The target is a YjbF family lipoprotein.

Target sequence: MRTLRSCALLAAAVTVSGCNSMTSNAIDSFRLAWQGKVNEIPDGQVLAVSGDSLLIRAGAAEALFTAPAGSTGCIAWWGIAEQVETCYGRISQIVGLETDVAQPLTVDDPFKTGLLRVTEGQQVTRLVDFPLSYQTGITQIATYSIGPQESLTLFGQTAQYQRIDERIWMPELDYSALNQYWVDPNTGLVRRSLQHPSPDFPVFEVISTHKTSKDAQE

Starting binder: DLADIFEFIQELYERFKDDPDAQRVIRLQIKELLREGISNEEIIAKLKEIVDNNKLPELLKEEQ

Modelled complex:
């Protein structure tokens, strides 16, 4: 038995973490807030929610968030019991979980100027905060690389997306991760991403709907 | 269904968009109701009772 401590709630923090009270509390917050499906929320239910939606998968948990239609820039996404903020598709804040995150964009951030305009090896330094862990001003060094164009099928529609990779490194925490963003080459919007908002979270798969982003063409 | 609870959530956060303390109390109430395992319809009904009967100020005091 791999999860002797609180094992029923262990996210099997696939990074070799064992069950412990801190990991269990974070997983309980995800499960409690994300009382949706263990696998997937049906596409029809996602599309039926008014406004724009953000679907987040983390481990076995899946949650839906909404925002007013036509939201741009930094968007506050409301879940049933928590809130996530994204700025140009990058998670910038998580509120309502026992472990929060604040990681605002910096001046001249690649997300502000456009991920499609990054150059290979471009680098930015940010300060990020994990206030409930009393860790503030943590250095994040992000290095970008241009990936291939890839075909994705999202909500029954197949299109080509430009993948942009972001390698993050936080030296103070001895932590490194790879974030990946699938960017619509026609709009510059991030439609899918894999993000690591905190060392204490599993990877987040983030998928957005932009149901009104093409209103002028319909 | 899912659309109904999110429509209600959108209305709550629009109503309290400038009141982060109320938002936090609402989230805590929703978390407690989710732990009870009741339906989304019942969650909506109980939150409407709290909001429409102006019970949020009392719940804010309990959090302090």

All structures and effects on binding described here are computed predictions, and none was measured in a laboratory.

## Design 1

Problem: What does K31R, in the binder's second helix, do?

Solution: It is predicted to be beneficial and gives the current lead. Lysine touches target A81 and hydrogen-bonds to the G96 backbone. Arginine instead reaches target L32 and hydrogen-bonds to S29, perhaps helped by its broader polar tip. Binder R24 also gains a salt bridge to target E98.

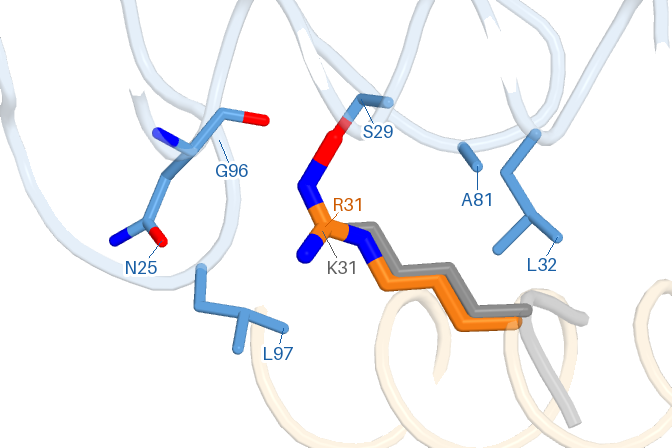
K31R, with the old side chain gray, the new one orange, and target residues including S29, L32 and A81 blue. Only one of the repeated predictions is pictured each time, with dashes for its possible hydrogen bonds; the text follows the consensus of the predictions, so the two can differ.

## Design 2

Problem: How do F6M and E7D fare in the first helix?

Solution: The design ranks better and becomes the current lead. Methionine keeps phenylalanine's contacts with target V49, L64, F65, T66 and I80, losing only G79. Glutamate has no steady partner, whereas the shorter aspartate hydrogen-bonds to the side chain and backbone of target S50. Either mutation could be responsible.

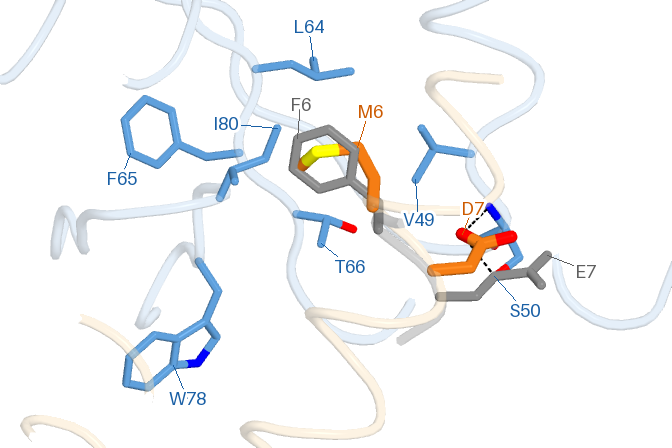
F6M and E7D with target V49, S50, L64 and I80.

## Design 3

Problem: What follows from E14K in the first helix and I30M in the second?

Solution: The pair is predicted to be neutral and is not kept. Lysine rests against target P68 and W78, where glutamate only grazes P68. Methionine adds target A81 to isoleucine's I80 contact. Extra contacts need not improve a design.

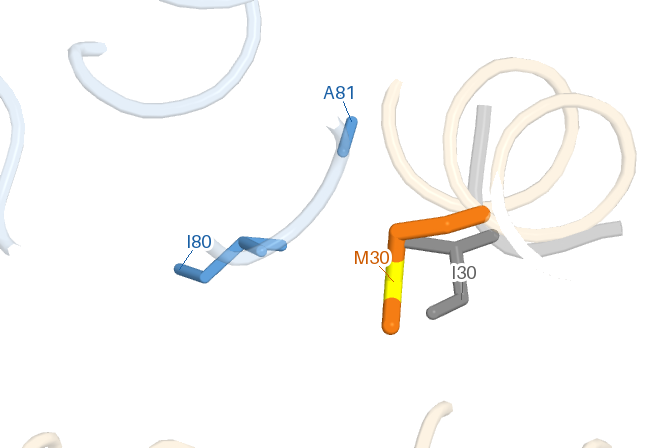
I30M beside target I80 and A81.

## Design 4

Problem: How does the second helix take R31Q with L34Y?

Solution: This ranks worse, so the current lead stays. Tyrosine settles against target A33 and I80, which leucine only brushes. Glutamine holds target A81 but gives up S29, L32 and L97, suggesting that arginine's reach matters.

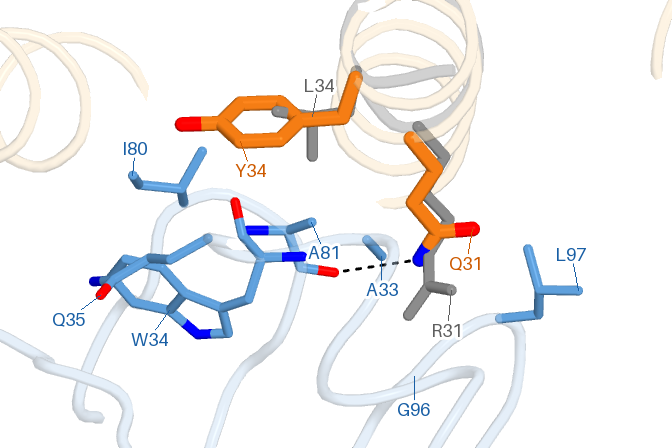
R31Q and L34Y with target A33, I80, A81 and L97.

## Design 5

Problem: What does D7V alone do in the first helix?

Solution: It is predicted to be deleterious and is dropped. Valine's side chain cannot make aspartate's hydrogen bonds to target S50 and hardly meets that residue, which probably explains the loss.

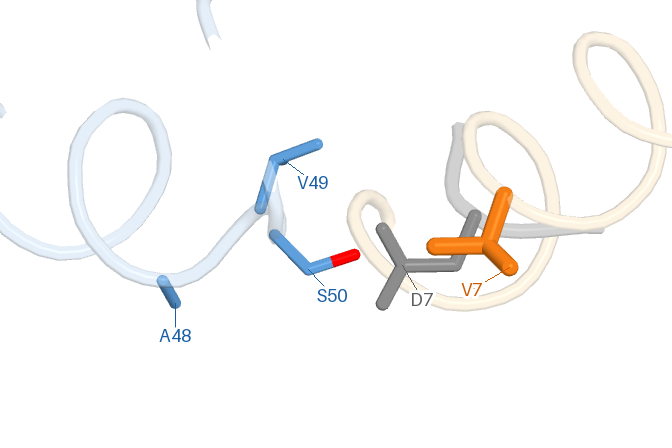
D7V near target A48, V49 and S50.

## Design 6

Problem: What happens with M6S in the first helix and R24H in the second?

Solution: The design ranks far worse and is discarded. It has no reliable predicted placement, so its contacts are unknown. Plausibly, small, polar serine cannot fill methionine's largely hydrophobic site, and histidine cannot sustain the salt bridge to target E98.

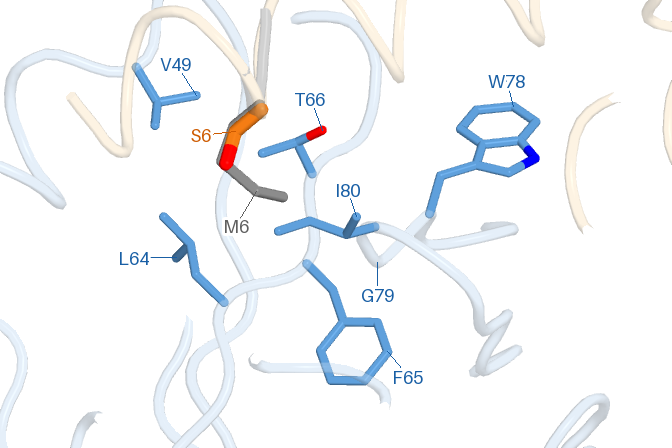
M6S with target V49, L64, F65 and I80.

## Design 7

Problem: How does A3V in the first helix combine with L28H in the second?

Solution: The pair is predicted to be damaging and is set aside. Valine keeps target A48 and trades V49 for Q45. Histidine loses leucine's hydrophobic contact with target L97, and binder R24 loses its salt bridge. These second-helix losses may be the cause.

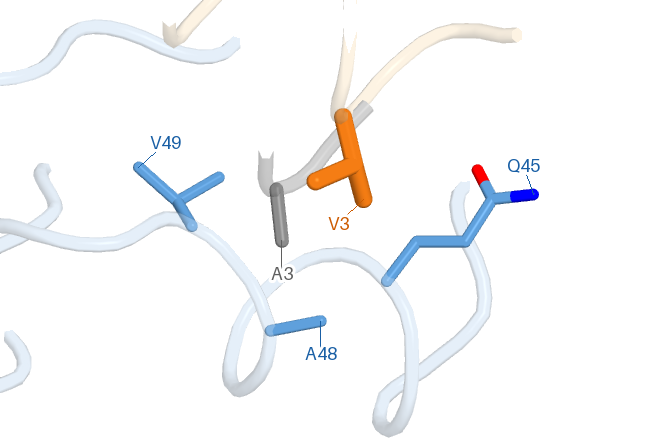
A3V with target Q45, A48 and V49.

## Design 8

Problem: What about A3Y and R31L, in the same two helices?

Solution: They rank far worse, and neither is kept. Tyrosine touches target A48 and V49 as alanine does, though binder M6 loses V49. Leucine touches only target A81, without arginine's hydrogen bond. Tyrosine's bulk, arginine's removal or both could be to blame.

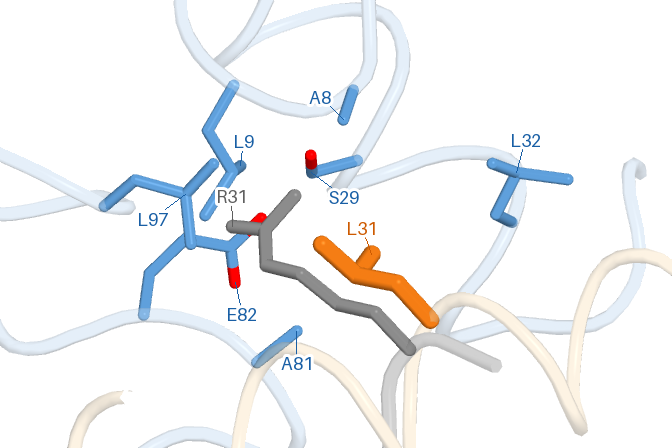
R31L with target S29, L32, A81 and L97.

## Design 9

Problem: What comes of Y13V in the first helix and L34V in the second?

Solution: The design ranks worse, leaving the current lead unchanged. Binder V13 keeps target W78 and adds P68, while position 34 remains marginal. Binder L2, A3 and Q10 lose target L64, V49 and A67 respectively, so the first helix may sit differently.

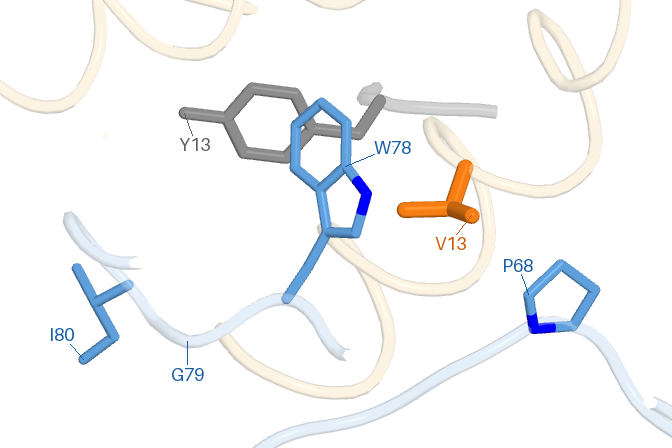
Y13V near target P68, W78 and I80.

## Design 10

Problem: How do Q10L in the first helix and N40Y in the third fare?

Solution: Together they are predicted to be advantageous, and both enter the current lead. Leucine loses glutamine's hydrogen bond to the target A67 backbone but still lies against T66, A67 and P68. Tyrosine reaches target I80, where asparagine has no steady partner. Added hydrophobic burial at either position may help.

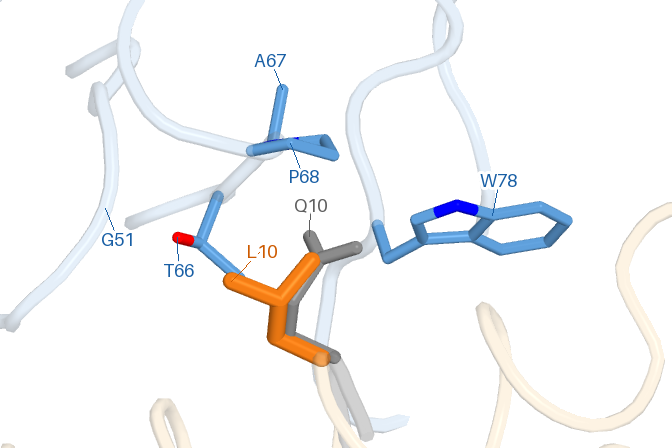
Q10L with target T66, A67 and P68.

## Design 11

Problem: What does Y13Q do in the first helix?

Solution: It is predicted to be tolerated, but is not adopted. Glutamine preserves the contact with target W78 and adds a hydrogen bond to the A76 backbone, so an aromatic ring seems optional.

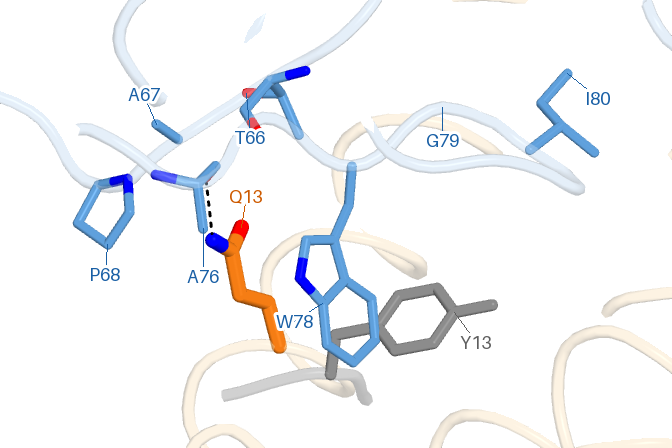
Y13Q with target A76 and W78.

## Design 12

Problem: Does R35Q, in the second helix, change the ranking?

Solution: The design ranks about the same, and arginine stays. Both side chains lean on target L32, a contact that should need no charge.

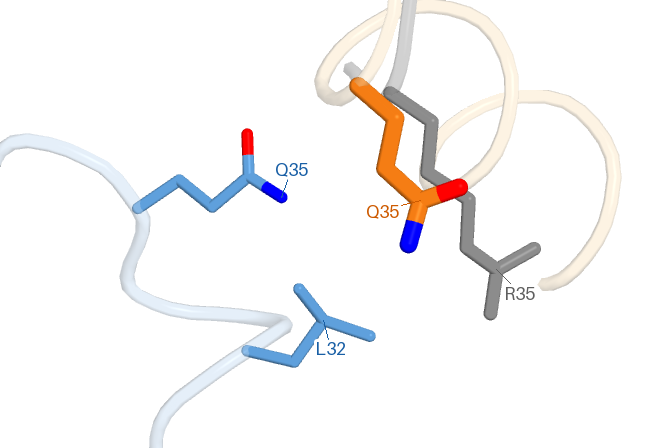
R35Q beside target L32 and Q35.

## Design 13

Problem: What is the effect of Q23F with R31Q in the second helix?

Solution: The pair is predicted to be strongly deleterious and is dropped. Phenylalanine keeps the contact with target W78. Binder Q31 touches target L32 and A81 but lacks arginine's hydrogen bonds to S29 and the A81 and G96 backbones. This again implicates position 31, without isolating it.

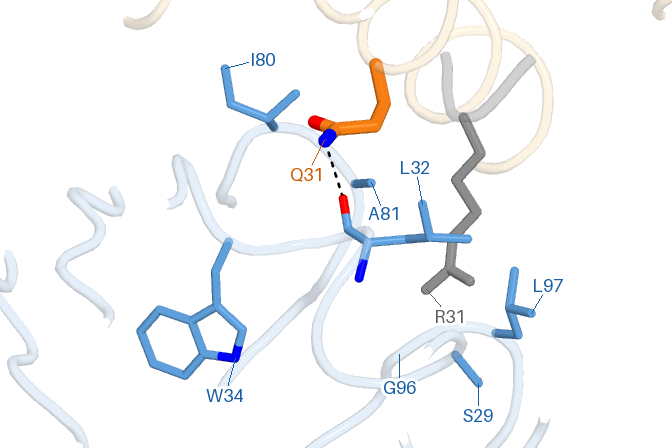
R31Q with target S29, L32, A81 and G96.

## Design 14

Problem: How does A3V fare alongside L47M in the third helix?

Solution: This design ranks better and takes over as the current lead. Valine adds target Q45 while keeping A48 and V49, and binder L10 and Y13 gain contacts too. Neither residue at binder position 47 steadily meets the target, though an indirect effect is possible. In hindsight, L28H looks the likelier problem in design 7.

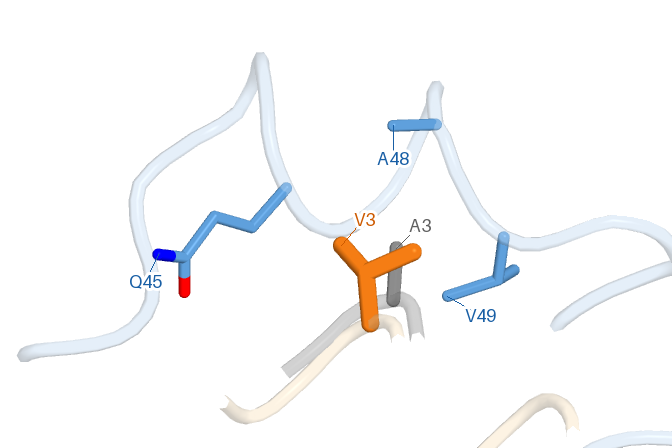
A3V against target Q45, A48 and V49.

## Design 15

Problem: What happens when Y13Q joins I30N in the second helix?

Solution: The predicted effect is neutral, and neither is carried forward. Glutamine keeps target W78 and the A76 backbone hydrogen bond but loses A67 and P68. Asparagine still touches target I80 and also bonds to its backbone, perhaps offsetting losses that include binder R24's salt bridge.

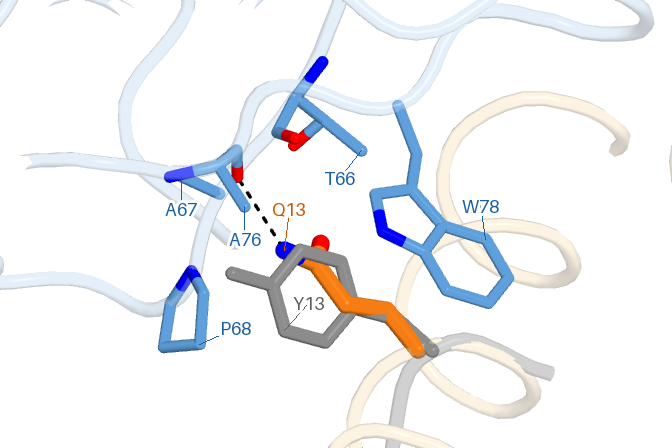
Y13Q with target A67, P68, A76 and W78.

## Design 16

Problem: How does Y13Q alone compare with the current lead?

Solution: It ranks about level, so tyrosine remains. Both residues touch target W78 and hydrogen-bond to the A76 backbone, which apparently suffices.

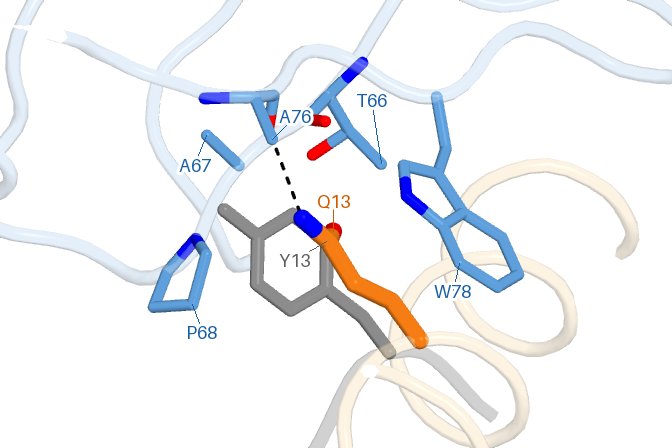
Y13Q near target T66, A76 and W78.

## Design 17

Problem: What do D1G, at the binder's N-terminus, and I30N do together?

Solution: They are predicted to be tolerated, and the current lead stands. Binder position 1 has no steady target partner either way. Asparagine again bonds to the target I80 backbone while binder M6 loses I80, possibly an even trade.

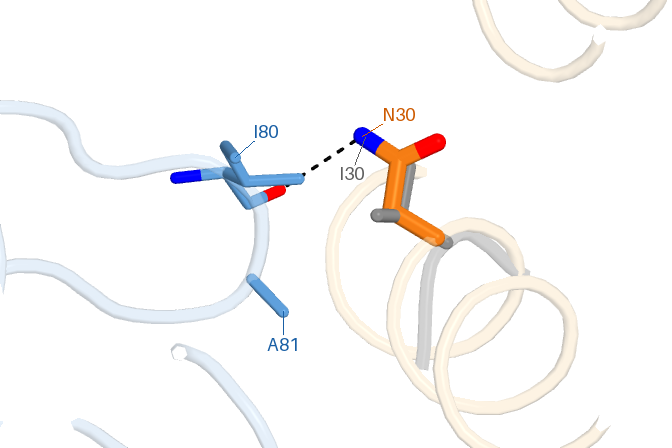
I30N beside target I80 and A81.

## What the predictions favor

Design 14 is the best overall and ranks far better than the start. It carries A3V, F6M, E7D, Q10L, K31R, N40Y and L47M.

Final binder: DLVDIMDFILELYERFKDDPDAQRVIRLQIRELLREGISYEEIIAKMKEIVDNNKLPELLKEEQ

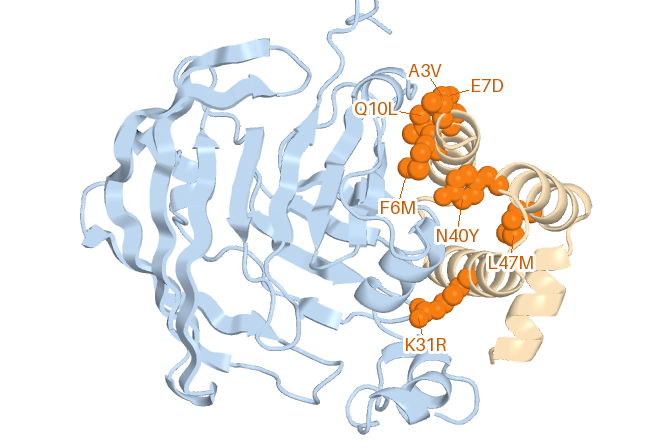
The final complex, with the target pale blue, the binder pale orange and mutated side chains as orange spheres.

On the binder's first helix, the predictions favor a hydrophobic face: V3 near target Q45 and V49, M6 against target L64, F65 and I80, and L10 along target T66 to P68. Beside these, binder D7 supplies hydrogen bonds to target S50. Binder position 13 accepts tyrosine or glutamine against target W78.

On the second helix, they favor long, hydrogen-bonding R31 near target S29, L32 and L97, probably supported by binder L28 on target L97 and binder R24 paired with target E98. Binder positions 30 and 35 are more permissive. From the third helix, Y40 helps cover target I80.

The clearest mutation to avoid is D7V, which ranks worse on its own. Designs that replace R31 with glutamine or leucine, or that carry M6S, L28H or Y13V, also rank worse, although each includes a second mutation that may share the blame.